Engineer: What makes this site chemically awkward? The target is an HTH arsR-type domain-containing protein from an unclassified Candidatus Saccharibacteria, and the binder is an antibody Fv.

Analyst: The site mixes two characters. Several arginines give it a strong positive charge, while a phenylalanine, a tyrosine and an isoleucine offer greasy or aromatic surface close by. A binder has to answer both. Every structure and every binding effect discussed here is a model's prediction, not a laboratory result.

Engineer: Here are the sequences, with residues numbered sequentially along each chain.

Target: MMNVRQVEKIVKGFANRRRIQILMIIENNPGITLYEIAQKAKIRFRNASEHTRKLAEAELIVKKYKAQTVEHRLTDRGRKALKFCRIIE
Starting binder: VH: QVQLQQSGPELVKPGASVKMSCKASGYTFTSYDIGWVKQRTGQGLEWIGEIVTRFGITYYNEKFKDKATLTADKSSNTAYMQLSSLTSEDSAVYFCARENPKPGGGMDYWGQGTTVTVSS VL: DIELTQSPASLSASVGETVTITCRASGNADNNIAWYQQKQGKSPQLLVYKASNLADGVPSRFSGSGSGTQYSLKINSLQPEDFGSYYCQHDSEELTSTFGGGTKLEIK

Modelled complex:
Amino acid sequence: MMNVRQVEKIVKGFANRRRIQILMIIENNPGITLYEIAQKAKIRFRNASEHTRKLAEAELIVKKYKAQTVEHRLTDRGRKALKFCRIIE
Amino acid sequence: QVQLQQSGPELVKPGASVKMSCKASGYTFTSYDIGWVKQRTGQGLEWIGEIVTRFGITYYNEKFKDKATLTADKSSNTAYMQLSSLTSEDSAVYFCARENPKPGGGMDYWGQGTTVTVSS
Amino acid sequence: DIELTQSPASLSASVGETVTITCRASGNADNNIAWYQQKQGKSPQLLVYKASNLADGVPSRFSGSGSGTQYSLKINSLQPEDFGSYYCQHDSEELTSTFGGGTKLEIK
Repeated sequence: MMNVRQVEKIVKGFANRRRIQILMIIENNPGITLYEIAQKAKIRFRNASEHTRKLAEAELIVKKYKAQTVEHRLTDRGRKALKFCRIIE
Repeated sequence: QVQLQQSGPELVKPGASVKMSCKASGYTFTSYDIGWVKQRTGQGLEWIGEIVTRFGITYYNEKFKDKATLTADKSSNTAYMQLSSLTSEDSAVYFCARENPKPGGGMDYWGQGTTVTVSS
Repeated sequence: DIELTQSPASLSASVGETVTITCRASGNADNNIAWYQQKQGKSPQLLVYKASNLADGVPSRFSGSGSGTQYSLKINSLQPEDFGSYYCQHDSEELTSTFGGGTKLEIK
């Protein structure tokens, strides 16, 4: 039986064109920093920061804290979200 | 209590440059971007640009990219805007404002404005 | 860049009346619309963010609404302190931001 509450949380996490774009950027650049995400997505730094927070809350990405930076990687759930997007495109 | 205190009025000659300041208090300076807005007398608001105070990253309205230079000094909690090659079109009130970090959050606290008068 | 068209450009109303100011975007603004009040000689003050959220300390007689390309600011039961200019802003995730042309609200 599908857990519809959990599915809703996951779907809301990537139901945004910028967050889908960011997932693709992270897929292509594992370990990418927030600054690099903002540059590649061509969005303001503060908006990239908010989008990555929402993606992490939905467990679509993980943040790895380094001394001077935060690195971003997809989770298995994040990879499945992108696969879903490509299927329905 | 969040406060943005701007530097005093400037009377300058055409062709000169002017640098104004925006000192922040009552919050963590590096957690919020600072935006800048122009308003000529009796006219509306024009967005000039913004600076990410933590990293010094800047974004400019294309109209102002060759006119304005935004900087920030984390040690003094102060943002700066320099205007170059001044003309009478640059006479205006210039506001700094704190950007809400949430998308679409707008500018939640504003400085009192710095009046620049360019006289021949 | 998304252009914003405010209407009306000016408006006269009496204390106690209800008024509505509109902001039309040239493309889908995704509710990234803020509203500001500016009294003459003063700094703008944020009223509404993300189209419909009231900023802290703003009286409940103010409300924002809209979606897509059409947004509105409504002021119920005007008070003497509500007269001034009102601006909408598109606070885009893109690299730029835009203000509407403004609406001057005057006492009748």

In the starting model, H:Glu50 and H:Glu99 form salt bridges with target arginines, as do L:Asp91, L:Glu93 and L:Glu94. H:Val52, H:Phe55 and H:Ile57 pack on target Phe45. The first round is H:I34M/H:F55Y/H:Y59M. What do the old residues do?

Analyst: H:Ile34, in CDR-H1, has no steady target contact. In CDR-H2, H:Phe55 packs on target Phe45, while H:Tyr59 packs on target Arg44 and its side chain hydrogen-bonds to the backbone of Phe45. Together, the substitutions are predicted to strengthen binding, so they are carried forward. H:Tyr55 still packs on Phe45, and H:Met59 now packs on target Tyr35, Gln39 and Phe45. Methionine's nonpolar side chain probably suits that greasy patch, though the round doesn't isolate it.

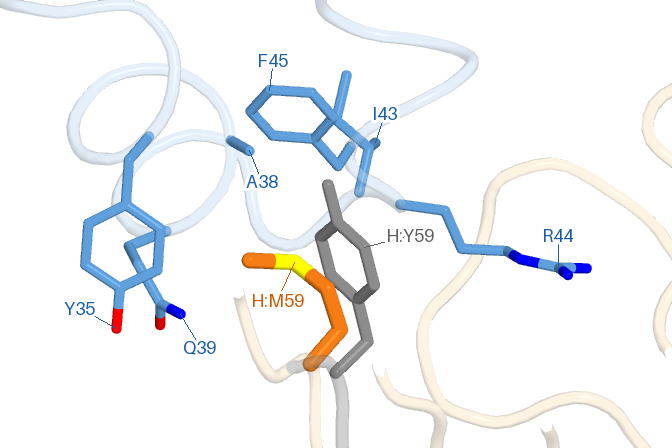
H:Y59M, with the old side chain gray, the new one orange and target residues blue, including Tyr35, Gln39, Arg44 and Phe45; the old binder is laid onto the new pose. These views use one predicted model apiece and draw its polar contacts as dashes; the text follows the consensus of the predictions, so the two can differ.

Engineer: Next is H:V52T/H:E99P/H:P101T. H:Val52 packs on target Phe45, and in CDR-H3 H:Glu99 now bridges to target Arg44, while H:Pro101 only grazes Arg46. What happens?

Analyst: Predicted binding is reduced, and the running best stands. H:Thr52 keeps only a slight contact with Phe45, and H:Pro99 has no charge to offer Arg44. That lost negative charge is a likely cost, even though H:Asp33 now packs on Arg46.

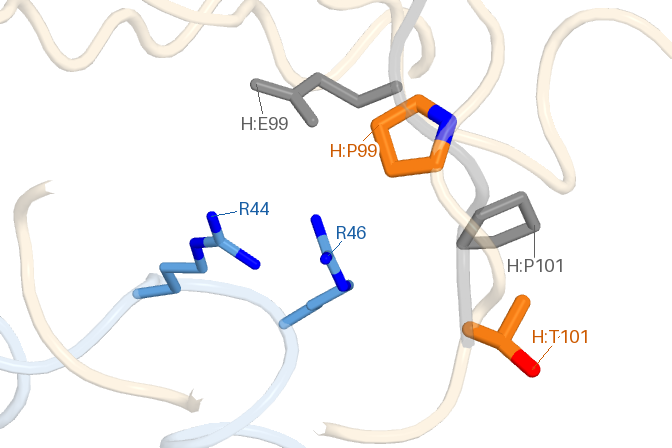
H:P101T and H:E99P, drawn with target Arg44 and Arg46.

Engineer: The following round is H:I57R/H:T58N/L:S92R. H:Ile57 packs on target Tyr35 and Phe45, H:Thr58 lightly meets Tyr35, and L:Ser92, in CDR-L3, hydrogen-bonds through its backbone to Arg44. Does the combination help?

Analyst: It is strongly disfavored by the calculation and is not kept. The model can't place this variant with confidence, so there are no new contacts to interpret. Adding two arginines to an arginine-rich site probably brings repulsion.

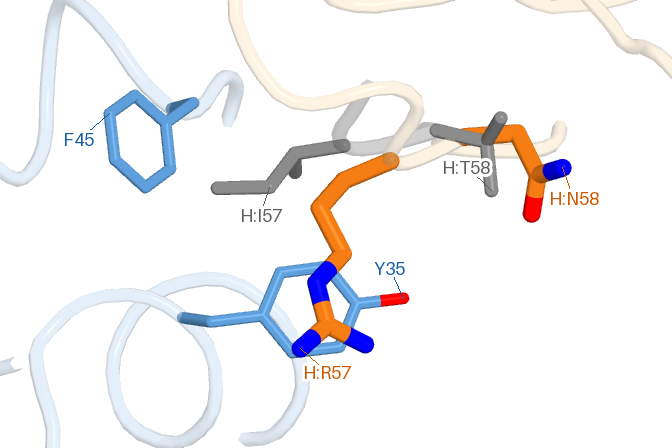
H:I57R and H:T58N, drawn with target Tyr35 and Phe45.

Engineer: Now H:E99G/L:D91N/L:L95V. H:Glu99 bridges to target Arg44, L:Asp91 to Arg44 and Arg46, and L:Leu95 packs on Lys42, Ile43 and Arg44. How does the trio fare?

Analyst: The set is predicted to weaken binding, so the running best doesn't change. H:Gly99 has no steady contact, L:Asn91 just touches Arg44, and L:Val95 keeps Lys42 and Ile43 but not Arg44. Two acidic side chains have gone, which likely matters beside arginines. A new salt bridge from H:Asp33 to Arg44 evidently doesn't make up the difference.

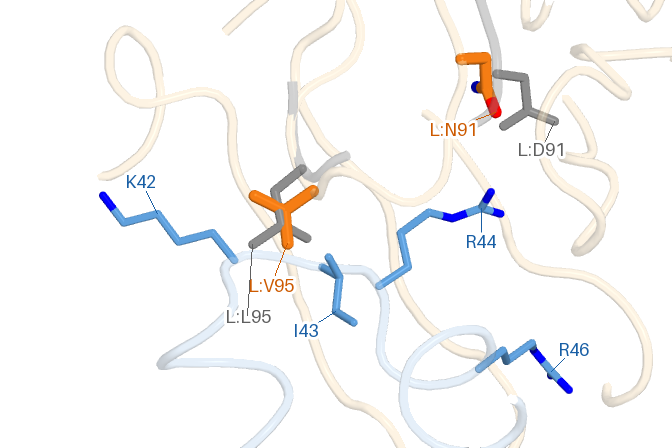
L:L95V and L:D91N, drawn with target Lys42, Ile43, Arg44 and Arg46.

Engineer: Consider H:E50Y/L:E94W. H:Glu50 packs on and bridges to target Arg44, and L:Glu94 bridges to Arg17 and Arg18. Can aromatic residues take over?

Analyst: Not according to the model: predicted binding is greatly reduced, and neither substitution is carried forward. The predicted pose is too uncertain to yield contacts. Both changes remove negative charge, a plausible reason given the arginine partners.

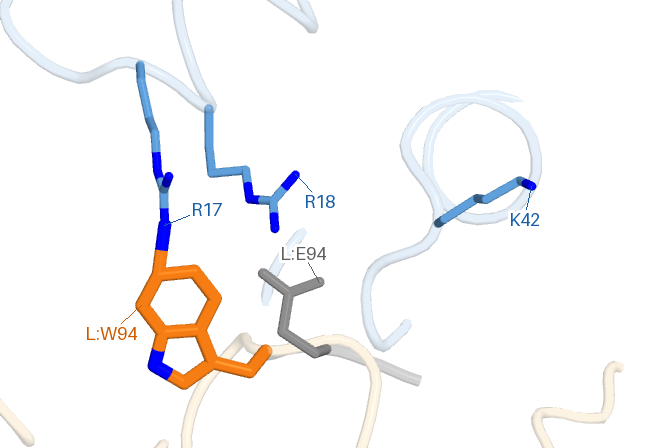
L:E94W, drawn with target Arg17, Arg18 and Lys42.

Engineer: What about H:K102Y/H:P103Q, both in CDR-H3? H:Lys102 lightly touches target Arg46, and H:Pro103 lightly touches Arg46 and Asn47.

Analyst: The pair is disfavored by the calculation, leaving the running best in place. H:Tyr102 has no steady contact, and H:Gln103 keeps only a slight one with Asn47. H:Glu50 and H:Glu99 both gain salt bridges to Arg46, while L:Leu95 loses its packing on Arg44. These mixed contacts don't explain the result.

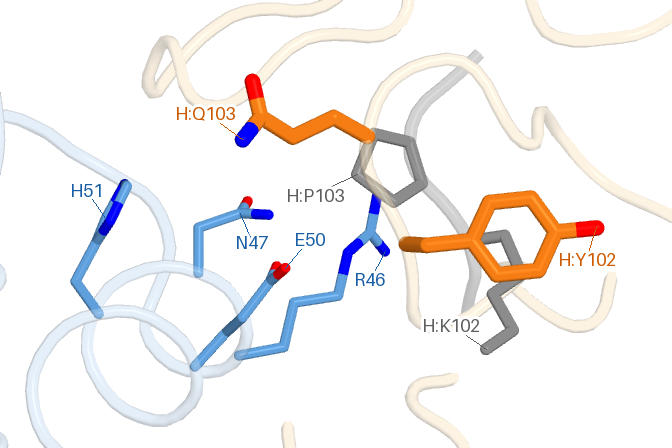
H:P103Q and H:K102Y, drawn with target Arg46, Asn47, Glu50 and His51.

Engineer: Then comes H:N100D/H:G104S, also in CDR-H3. H:Asn100 makes a backbone hydrogen bond to target Arg46, which H:Gly104 only brushes.

Analyst: Predicted binding is improved, and both substitutions join the running best. H:Asp100 keeps the backbone hydrogen bond, while H:Ser104 has no steady contact. Nearby, H:Pro103 now packs on target Asn47 and Glu50. An added negative charge near Arg46 may help, but the two changes aren't separated.

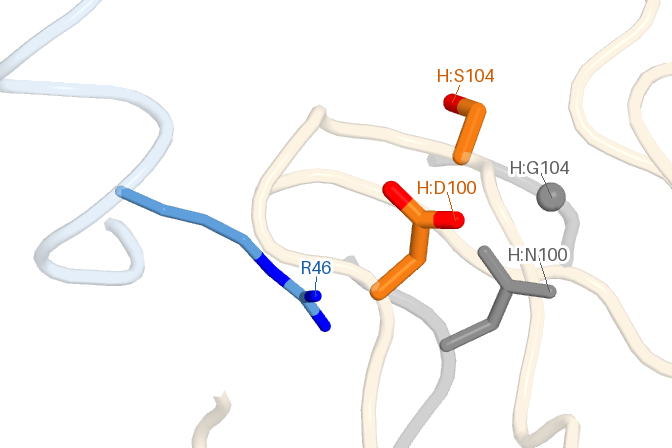
H:N100D and H:G104S, drawn with target Arg46.

Engineer: The next pair is H:M59E/L:E93H. H:Met59 packs on target Tyr35 and Phe45. L:Glu93 bridges to Arg18, packs on Arg18, Ile43 and Asn47, and hydrogen-bonds to His51 and, backbone to backbone, to Arg44. What is the effect?

Analyst: A large predicted loss of binding, so the running best is retained. No reliable pose emerges, and the new contacts remain unknown. Giving up the full negative charge of L:Glu93 beside Arg18 is one likely cost.

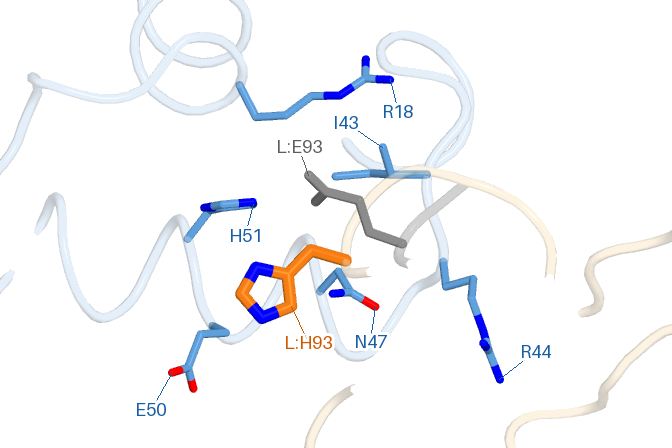
L:E93H, laid onto the earlier design's pose, with target Arg18, Ile43, Arg44, Asn47, Glu50 and His51.

Engineer: Now H:E50G/L:D91F/L:S92G. H:Glu50 packs on and bridges to target Arg44, L:Asp91 also bridges to Arg44, and L:Ser92 gives it a backbone hydrogen bond.

Analyst: This trio is predicted to diminish binding severely and is dropped. H:Gly50 has no steady contact, L:Phe91 packs on Arg44, and L:Gly92 scarcely meets it. Packing by a phenylalanine probably can't replace two lost acids, even with a new salt bridge from H:Asp33 to Arg46.

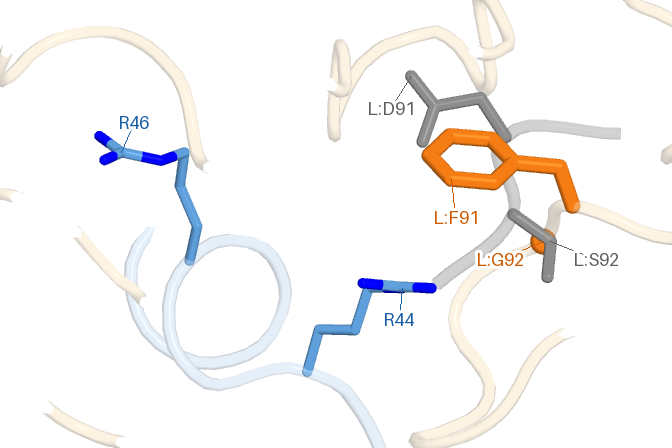
L:D91F and L:S92G, drawn with target Arg44 and Arg46.

Engineer: And H:E50L/H:Y55F/L:S92Q? The same glutamate and serine contacts with target Arg44 are at stake, along with the packing of H:Tyr55 on Phe45.

Analyst: The calculation disfavors it by a wide margin, and the running best holds. Without a trustworthy pose, the new contacts can't be described. Leucine has no charge with which to answer Arg44, a probable part of the loss.

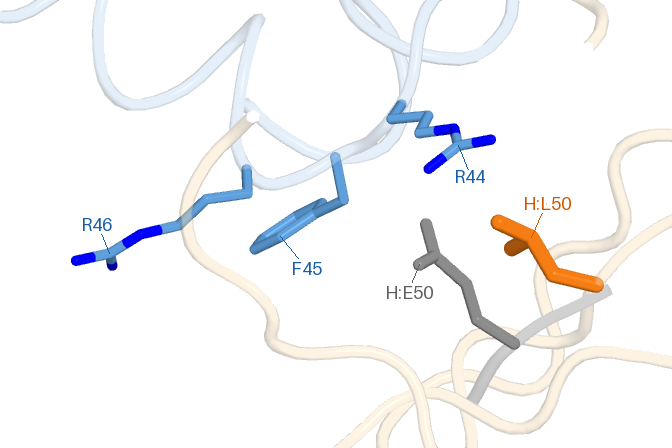
H:E50L, drawn with target Arg44, Phe45 and Arg46.

Engineer: Next, H:I57L/L:E93Y/L:L95P. H:Ile57 packs on target Tyr35 and Phe45, L:Glu93 has its broad set of contacts around Arg18, and L:Leu95 packs on Lys42, Ile43 and Arg44.

Analyst: Predicted binding falls far below that of the running best, which therefore stays. Again, the model settles on no dependable pose. Tyrosine lacks the negative charge of L:Glu93, a likely handicap near Arg18, but the three changes can't be told apart.

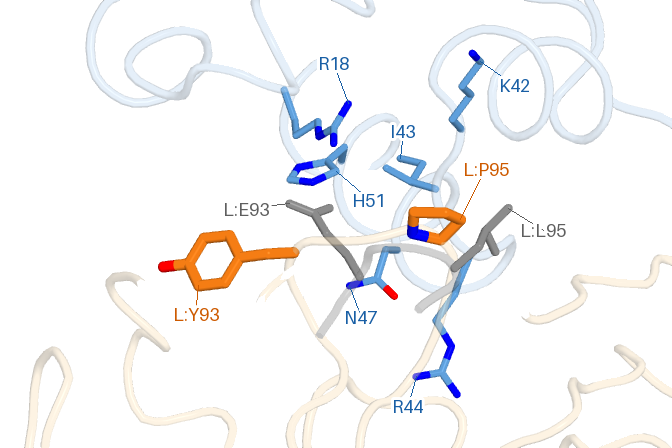
L:E93Y and L:L95P, laid onto the earlier design's pose, with target Arg18, Lys42, Ile43, Arg44, Asn47 and His51.

Engineer: What does H:M59Y/H:D100Q do? H:Met59 packs on target Tyr35 and Phe45, and H:Asp100 has its backbone hydrogen bond to Arg46.

Analyst: It is predicted to weaken binding and isn't adopted. H:Tyr59 packs on Arg44 and Phe45, and its side chain hydrogen-bonds to the backbone of Phe45. H:Gln100 barely reaches Arg46, and H:Pro103 loses its packing on Asn47 and Glu50. Removing the acid at position 100 is a plausible cost beside Arg46.

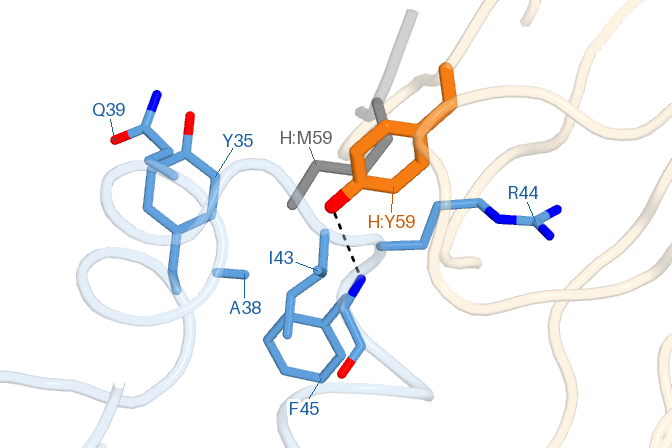
H:M59Y, drawn with target residues including Tyr35, Gln39, Arg44 and Phe45.

Engineer: The next set is H:Y55N/H:I57R/L:S97N. H:Tyr55 packs on target Phe45, H:Ile57 on Tyr35 and Phe45, and L:Ser97 lightly touches Arg44.

Analyst: Predicted binding is reduced, so these substitutions go no further. H:Asn55 has only a faint contact with Phe45, H:Arg57 packs on Tyr35 alone, and L:Asn97 has no steady contact. Polar and charged side chains probably suit Phe45 less well than the aromatic and greasy ones they replace.

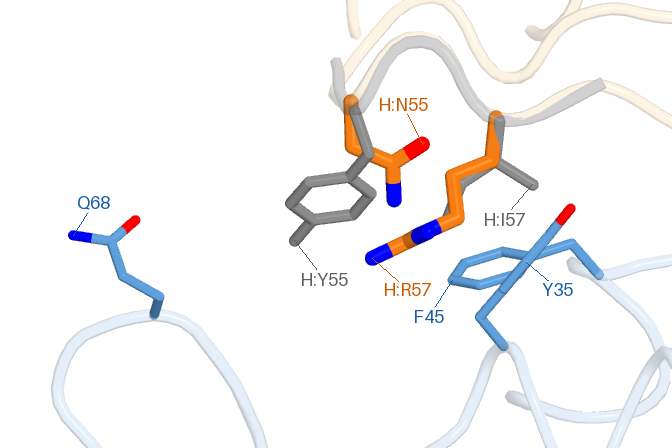
H:I57R and H:Y55N, drawn with target Tyr35, Phe45 and Gln68.

Engineer: Now H:G105Y/L:N32S/L:T96S, in CDR-H3, CDR-L1 and CDR-L3. Do the old residues touch the target?

Analyst: None does so steadily. Even so, the trio is favored by the calculation and becomes part of the running best. The new residues make no steady contacts either, so the interface doesn't explain the gain.

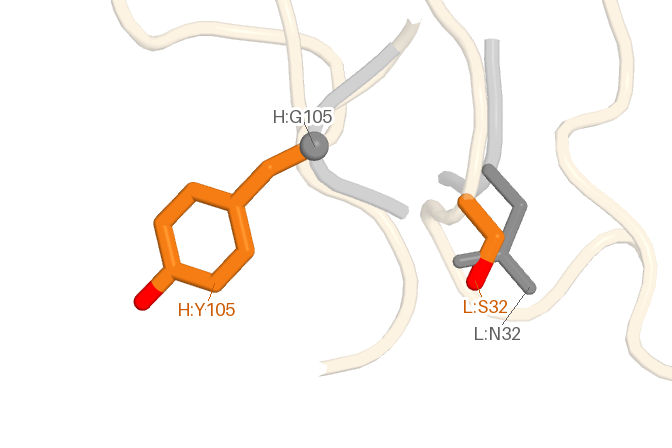
H:G105Y and L:N32S, with no target residue close enough to be drawn.

Engineer: Then L:D91E/L:L95I. L:Asp91 bridges to target Arg44 and Arg46, and L:Leu95 packs on Ile43 and Arg44.

Analyst: The pair is predicted to boost binding and is carried forward. L:Glu91 bridges to Arg46 only, and L:Ile95 preserves the packing on Ile43 and Arg44. L:Ser96 and L:Ser97 gain hydrogen bonds to Arg44, though H:Glu99 loses its salt bridge there and H:Asp100 its backbone hydrogen bond to Arg46. Keeping both the acid and the greasy side chain likely helps.

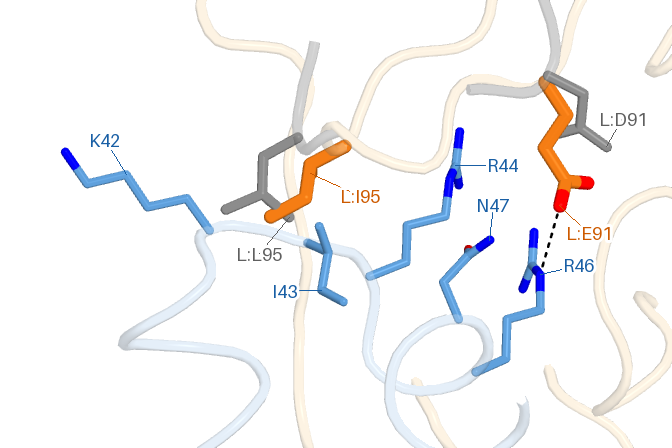
L:L95I and L:D91E, drawn with target Lys42, Ile43, Arg44, Arg46 and Asn47.

Engineer: And H:V52L/L:I95T? H:Val52 packs on target Phe45, and L:Ile95 on Ile43 and Arg44.

Analyst: Predicted binding drops sharply, and the running best is unchanged. H:Leu52 still packs on Phe45, but L:Thr95 merely touches Arg44. L:Glu93 also loses its salt bridge to Arg18. Threonine is more polar than isoleucine, which probably suits Ile43 poorly.

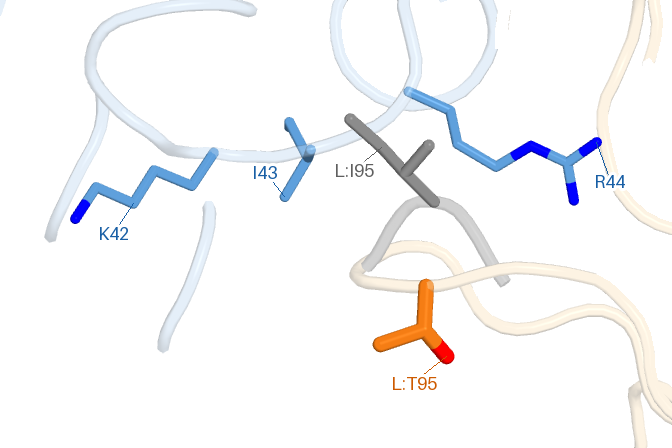
L:I95T, drawn with target Lys42, Ile43 and Arg44.

Engineer: Which design is best overall?

Analyst: The one holding the L:D91E/L:L95I round and the three accepted rounds before it. Its predicted binding is far better than the starting design's, and its modelled interface is confident.

Final binder: VH: QVQLQQSGPELVKPGASVKMSCKASGYTFTSYDMGWVKQRTGQGLEWIGEIVTRYGITMYNEKFKDKATLTADKSSNTAYMQLSSLTSEDSAVYFCAREDPKPSYGMDYWGQGTTVTVSS VL: DIELTQSPASLSASVGETVTITCRASGNADNSIAWYQQKQGKSPQLLVYKASNLADGVPSRFSGSGSGTQYSLKINSLQPEDFGSYYCQHESEEISSTFGGGTKLEIK

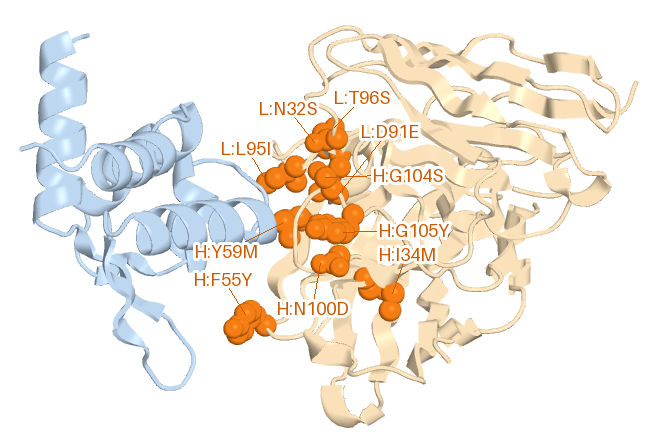
The whole final complex, with the target pale blue, the binder pale orange and side chains that differ from the start shown as orange spheres.

Engineer: So what does this target want from a binder?

Analyst: The predictions favor acids facing the arginines. H:Glu50, H:Glu99, L:Glu93 and L:Glu94 are kept throughout, and every round replacing one is disfavored. At L:91, aspartate and then glutamate are accepted, whereas asparagine and phenylalanine appear only in losing sets. An acid at H:100 also looks favorable.

Around target Phe45 and Tyr35, they favor valine at H:52, an aromatic at H:55, isoleucine at H:57 and methionine at H:59. Leucine or isoleucine at L:95 suits Ile43 and Arg44, while valine, proline and threonine all sit in losing sets. L:Ser92 is best left alone, as its backbone bonds to Arg44.

What to avoid is added positive charge, neutral replacements for the acids, and polar side chains against Phe45. Since every round combines substitutions, these lessons describe patterns, not the proven effect of any single residue.